# A minibinder against an AhpC/TSA domain protein

An arginine stands on a helix near the C-terminus of the target, with small alanines just before it and further charged side chains just after. This patch of mixed chemistry belongs to an alkyl hydroperoxide reductase subunit C/thiol specific antioxidant (AhpC/TSA) domain-containing protein from Acidobacteriota.

Target sequence: MKAAQRRSVIGVALLGAAALMGYAYYLSLTPATHPDHDHGILNLDAGGRLVVETRDGKGRNLVGKPGHVLVLHFFSTTAPEAASELRSLFAFQERTKSDTSAELVLIAKDPDFATLDAWLSQNGLVPPVPSSLVLDPTGDATTKLNSKRPVETMFFTPEGKLASQAHGRLDWELSAAARIREAAGGATIE

Starting minibinder, 63 residues: MLLKLTREEPYRGIARELGAAASGEPYDYDAIEILYRIAKEDFPEDADALEENRRKNMRYLRR

A model of the two together, with the target as the first chain:
């Protein structure tokens, strides 16, 4: 190993106290083994139509496209965490709206835009990119993409392959950016 | 640009999630793994140290 490791890297990433606290926490929670659900590899280009409802009524087919990471954020206005998560997401969206390397599509599991808009107003949520809000009222896209949580975020490569997903809370400042970068292939570092 | 993190940003993200885990708060296991990969990619001279750090910190975390 090169001993030229940076002090800030070692200090931040090697927080020995955090590792020891994580170990102690693990011992206090040593539960029975839980099999994680494997959602499999999903592919937007797998020949299926994944159409979501848009405000203009034209609909949008969710497909992979060159040079773009597609981020699908599923939510329901009835989920208790939805408003706080969207607030964080909207802050991220505002900071990144001029960056064309990724696109956020916010898929409400609600029946219509009137319901969604009333809920947004009630929670003081103002979308920075209103056209990013779409609906899946029949649950077709939800079912085809195997979205099983009330709030869930899926990151797709430009080829339309699922790169990662997060259930519920996501750190939209750093973790979302990291996931988008990985979905873009990671190999292109500029 | 969204895809280019500064040198400190991956480590700050890792520390934030590890701190949440140590406090018993919700944390994003997959994001930690991704941030380590990005750090190794951007700073290959540190790859061995980062992998040792990842192994130590992630050993007892729950997926």
């Amino acid at each position: 190993m090169k001993a030229a490791q940076r002090r800030s890297v070692i200090g931040v990433a090697l927080l020995g106290a955090a590792a020891l606290m994580g170990y102690a926490y693990y011992l206090s929670l040593t539960p029975a083994t839980h099999p994680d659900h494997d959602h499999g590899i999903l592919n937007l280009d797998a020949g299926g139509r994944l159409v979501v409802e848009t405000r203009d009524g034209k609909g949008r087919n969710l497909v992979g496209k060159p040079g773009h990471v597609l981020v699908l954020h599923f939510f329901s206005t009835t989920a208790p965490e939805a408003a706080s998560e969207l607030r964080s997401l909207f802050a991220f969206q505002e900071r990144t709206k001029s960056d064309t390397s990724a696109e956020l599509v916010l898929i409400a599991k609600d029946p219509d835009f009137a319901t969604l808009d009333a809920w947004l107003s009630q929670n003081g949520l103002v979308p920075p990119v209103p056209s990013s809000l779409v609906l899946d009222p029949t649950g077709d896209a939800t079912t085809k993409l195997n979205s099983k949580r009330p709030v869930e975020t899926m990151f797709f490569t430009p080829e339309g392959k699922l790169a990662s997903q997060a259930h519920g809370r996501l750190d939209w400042e750093l973790s979302a950016a990291a996931r988008i970068r990985e979905a873009a292939g990671g190999a292109t570092i500029e | 640009m969204l895809l280019k993190l500064t040198r400190e940003e991956p480590y700050r993200g890792i520390a934030r999630e590890l701190g949440a885990a140590a406090s018993g708060e919700p944390y994003d296991y997959d994001a930690i793994e991704i941030l380590y990969r990005i750090a190794k990619e951007d700073f290959p001279e540190d790859a061995d140290a980062l992998e040792e750090n990842r192994r130590k910190n992630m050993r007892y975390l729950r997926r």

All structures and binding effects here were predicted by computation, and none was measured.

In the starting model, the binder's second helix laid I34, L35 and I38 against target A178. Around them, binder D28 paired with target R179, R37 with target E182, and E41 and D42 with target R181. Each candidate was made from, and compared with, the parent sequence, meaning the best design up to that point.

## R62S

The change R62S was predicted to be harmful. Binder R62, in the C-terminal tail, had rested against target H34, and with serine there the binder could not be placed reliably. The short side chain may have lacked the reach to keep that contact.

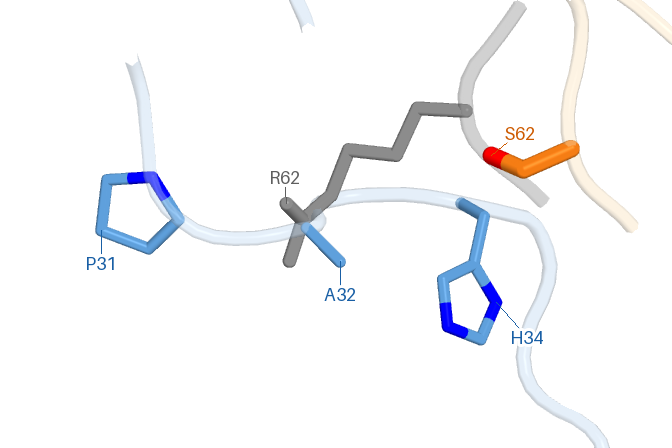
R62S near target P31, A32 and H34, with the old side chain in gray, the new one in orange and target residues in blue. Only one of the repeated predictions is pictured each time, with dashes for its possible hydrogen bonds; the text goes by what most predictions agree on, which may be fewer bonds.

## D28N and D42E

With D28N and D42E, the modelled interaction got weaker. The binder's aspartates had formed salt bridges with target R179 and R181, respectively. Asparagine removed a charge, while glutamate held one farther from the backbone. Either could have disturbed the pairing, but no dependable structure emerged to tell them apart.

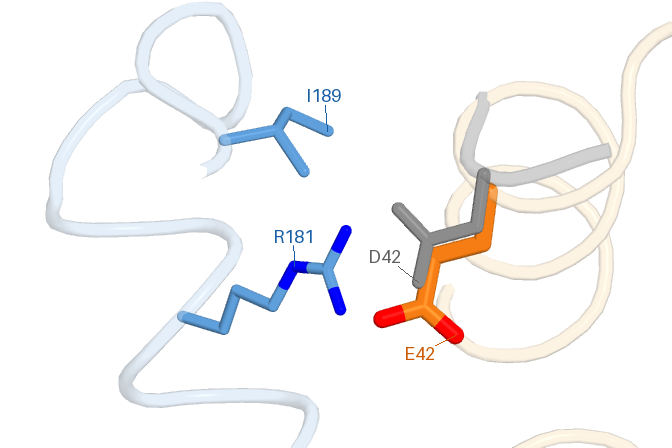
D42E beside target R181 and I189, with the candidate laid onto the earlier pose.

## I34A

I34A weakened the modelled interaction. From the binder's second helix, I34 had covered target A178, R179 and E182. Alanine probably left much of that surface bare, including the hydrocarbon stems of the charged residues, although the new arrangement was uncertain.

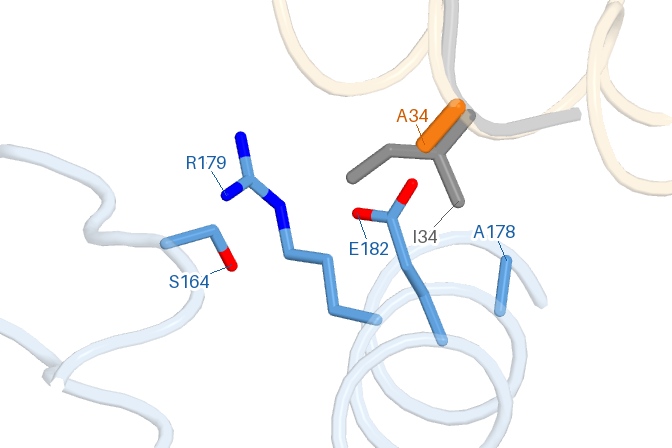
I34A overlaid on the earlier pose, among target S164, A178, R179 and E182.

## I34E and D42E

Combining I34E with D42E was predicted to be harmful and left the binding geometry in doubt. The first change put an acid where isoleucine had touched target A178 and E182, and the second lengthened a partner of target R181. Their separate costs could not be read from this pair.

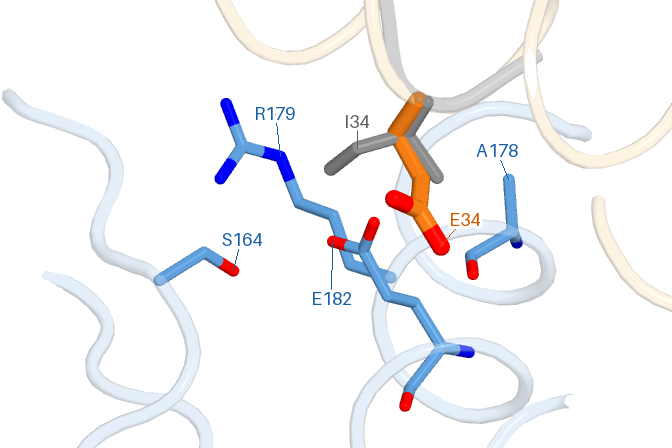
I34E superimposed on the earlier pose, with target S164, A178, R179 and E182.

## M1K

The modelled interaction got stronger with M1K. At the binder's N-terminus, methionine and lysine alike only grazed target D99, though the binder shifted its position. Attraction between lysine and that acid was plausible, but the contacts did not explain the gain. K1 entered the parent sequence.

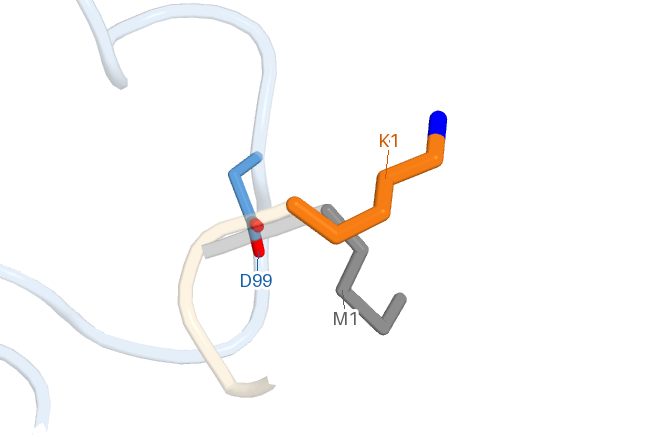
M1K beside target D99.

## D30N and N53R

Together, D30N and N53R made the modelled interaction weaker. Binder D30 had only brushed target Q165 and R179, while N53, in the third helix, had leaned on target L14. Lost negative charge or added bulk might have been responsible, but the resulting complex was too uncertain to say.

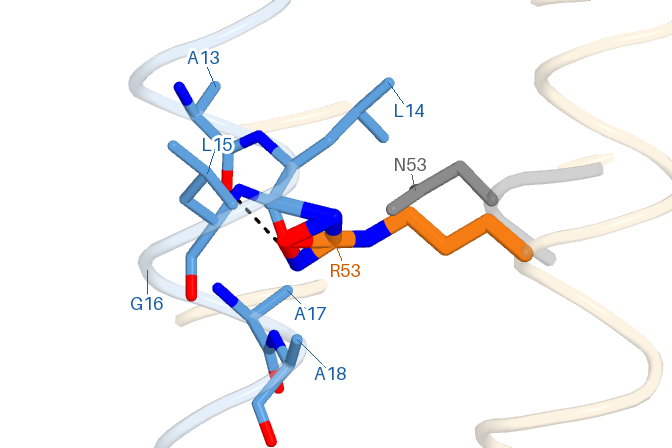
N53R and the target stretch from A13 to A18, including L14.

## L2H and R37K

The pair L2H and R37K was predicted to be harmful. Binder L2 had nestled among target F92, T96, D99, A177 and I180, with a backbone hydrogen bond to D99, and binder R37 had paired with target E182. Polar histidine may have suited the largely nonpolar niche poorly, or lysine may have altered the salt bridge. No trustworthy pose settled the matter.

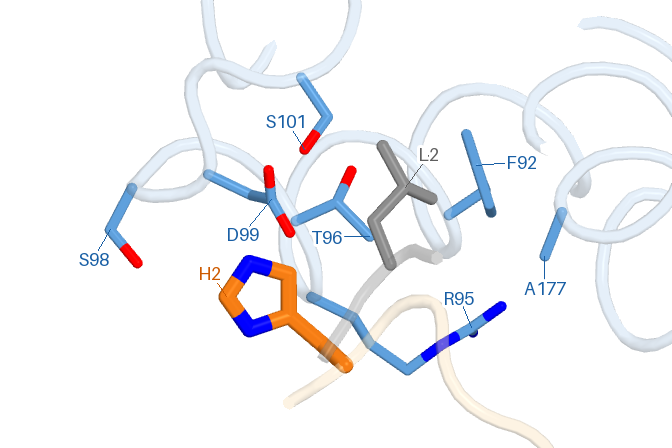
L2H laid onto the earlier pose, near target F92, T96, D99 and A177.

## A22D

After A22D, the modelled interaction was weaker. A22, in the binder's first helix, had sat against target L20. The candidate found no well-defined placement, possibly because a carboxylate beside leucine gives up water without gaining a polar partner.

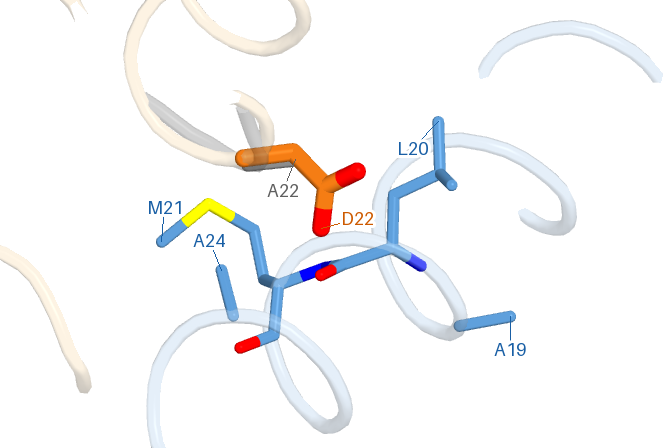
A22D overlaid on the earlier pose, facing target A19, L20, M21 and A24.

## A21L and Y27R

A21L with Y27R was predicted to be very harmful. Binder A21 had contacted target M21, and loop residue Y27 had skimmed target R169. Leucine could have crowded the methionine, and arginine could have repelled R169. Without a reliable complex, neither change could be singled out.

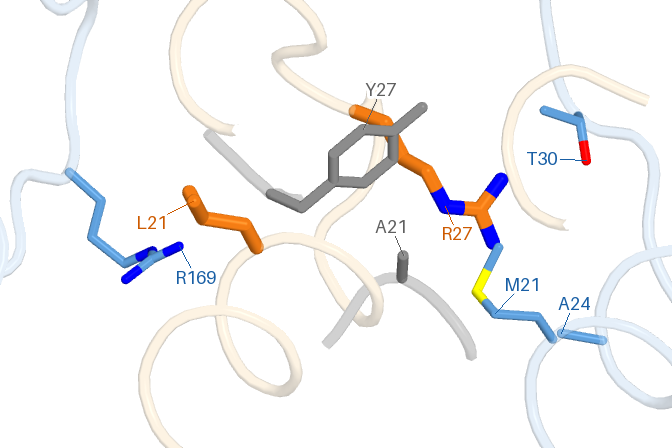
A21L and Y27R placed on the earlier pose, with target M21, A24, T30 and R169.

## I34Y

The modelled interaction became far weaker with I34Y. Isoleucine's fit against target A178, R179 and E182 gave way to an unresolved arrangement. Since alanine had also fared poorly, the position seemed to need a nonpolar side chain of intermediate size.

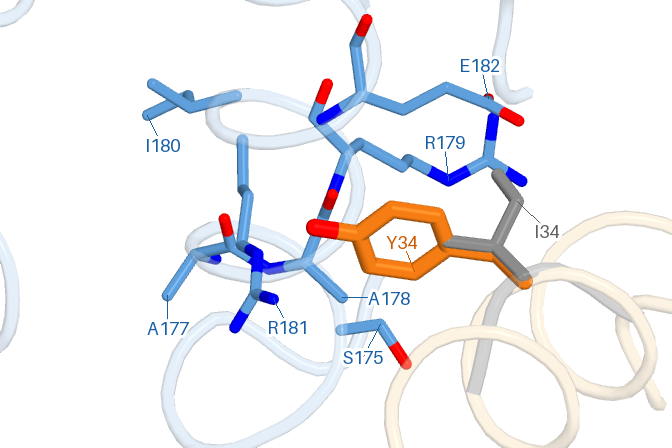
I34Y superimposed on the earlier pose, against the target helix bearing A178, R179 and E182.

## E9D and P10L

E9D and P10L together were predicted to be very helpful. In the binder's first helix, D9 kept the contact that glutamate had made with target L174, and position 10 had no lasting target contact before or after. Elsewhere, binder L5 newly settled against target A177. Replacing proline may have relaxed the local backbone, but neither change was tested alone. Both were carried forward.

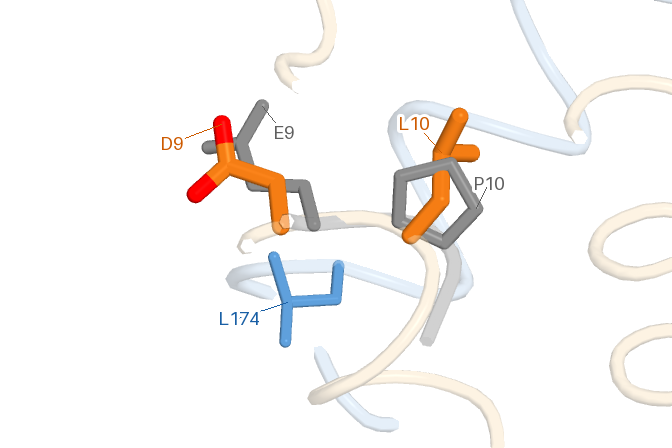
E9D and P10L near target L174.

## I34E

On its own, I34E made the modelled interaction far weaker, with no convincing bound structure. Isoleucine had again been lying across target A178, R179 and E182. Burying a charge over A178, close to acidic E182, probably outweighed any attraction to R179.

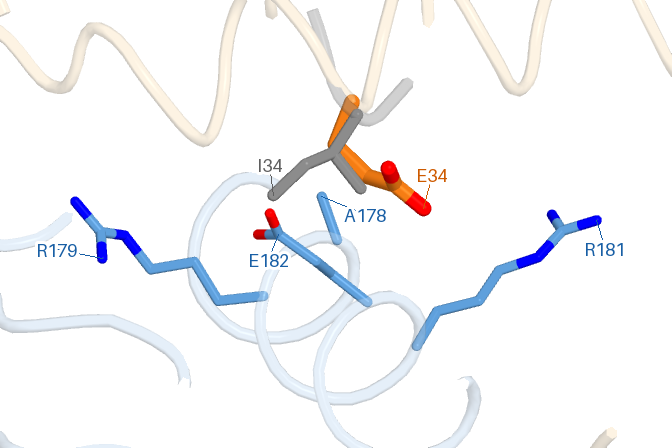
I34E among target A178, R179, R181 and E182.

## A31S

A31S was predicted to be helpful. Alanine, in the binder's second helix, had touched target S175, whereas serine made a hydrogen bond to target R179. The hydroxyl apparently gave that arginine another partner at little cost in space. S31 joined the parent sequence.

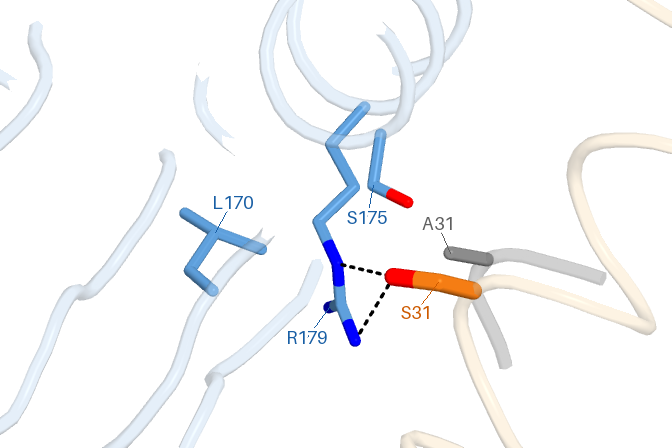
A31S with target L170, S175 and R179.

## D28N

Tested alone, D28N weakened the modelled interaction. The salt bridge from this binder loop to target R179 became a hydrogen bond, and binder E17 lost its salt bridge with target R169. A neutral amide could still reach R179, which suggested that the charge itself mattered.

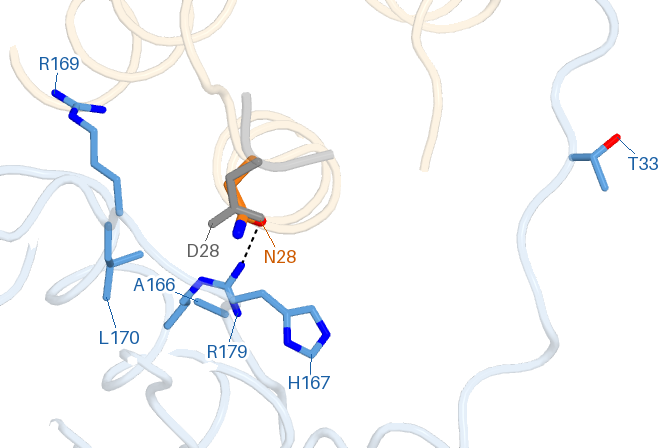
D28N with nearby target residues, including H167, R169, L170 and R179.

## A22K and S31Q

With A22K and S31Q, the modelled interaction got much weaker. Binder K22 lost alanine's contact with target L20, while Q31 kept the hydrogen bond to target R179 and also touched S175. The binder moved: its D9 and R12 left target L174, and R12 parted from target E173. Either longer side chain might have forced the shift, so a preserved local bond did not ensure an intact interface.

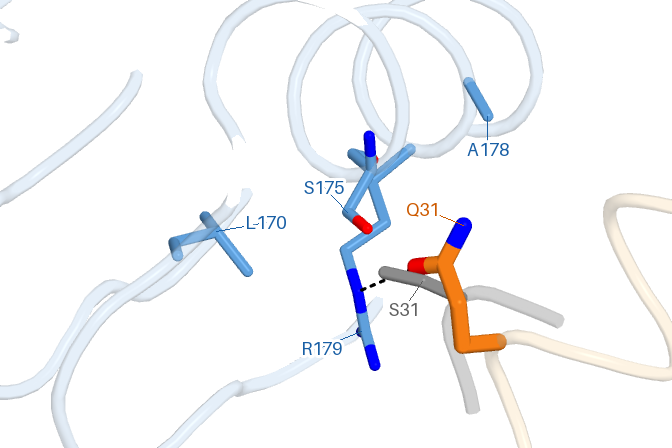
S31Q beside target L170, S175, A178 and R179.

## The design with M1K, E9D, P10L and A31S

The best design overall carried M1K, E9D, P10L and A31S. Its modelled interaction was far stronger than that of the starting design, and its interface was predicted with confidence.

Final sequence: KLLKLTREDLYRGIARELGAAASGEPYDYDSIEILYRIAKEDFPEDADALEENRRKNMRYLRR

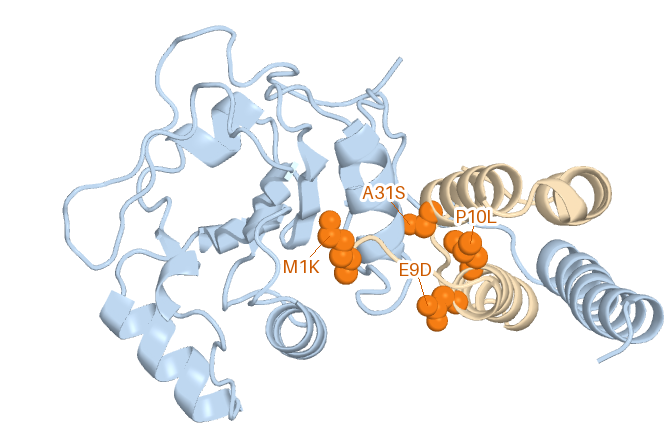
The final complex, with the target in pale blue, the binder in pale orange and the side chains that differ from the start as orange spheres.

## What the predictions favored

The predictions favored a close nonpolar fit over target A178, made by binder I34, L35 and I38. At position 34, isoleucine outperformed smaller, aromatic and acidic replacements. Target R179 was best served by a negative charge at binder position 28 and a small hydroxyl at 31, while target L20 suited alanine at binder position 22. K1 and the pair D9 and L10 were also favored, for less evident reasons.

The final model retained binder L2 beside target F92 and I180, along with a rim of complementary charges. Binder R12 and R16 met target E173, E17 met R169, R37 met E182, and E41 and D42 met R181. These contacts were not tested individually.

The predictions argued against replacing binder I34, neutralizing D28, putting a charge at position 22 or shortening R62 to serine. They also cautioned against bulk at binder positions 21 and 31, although that evidence came only from paired changes.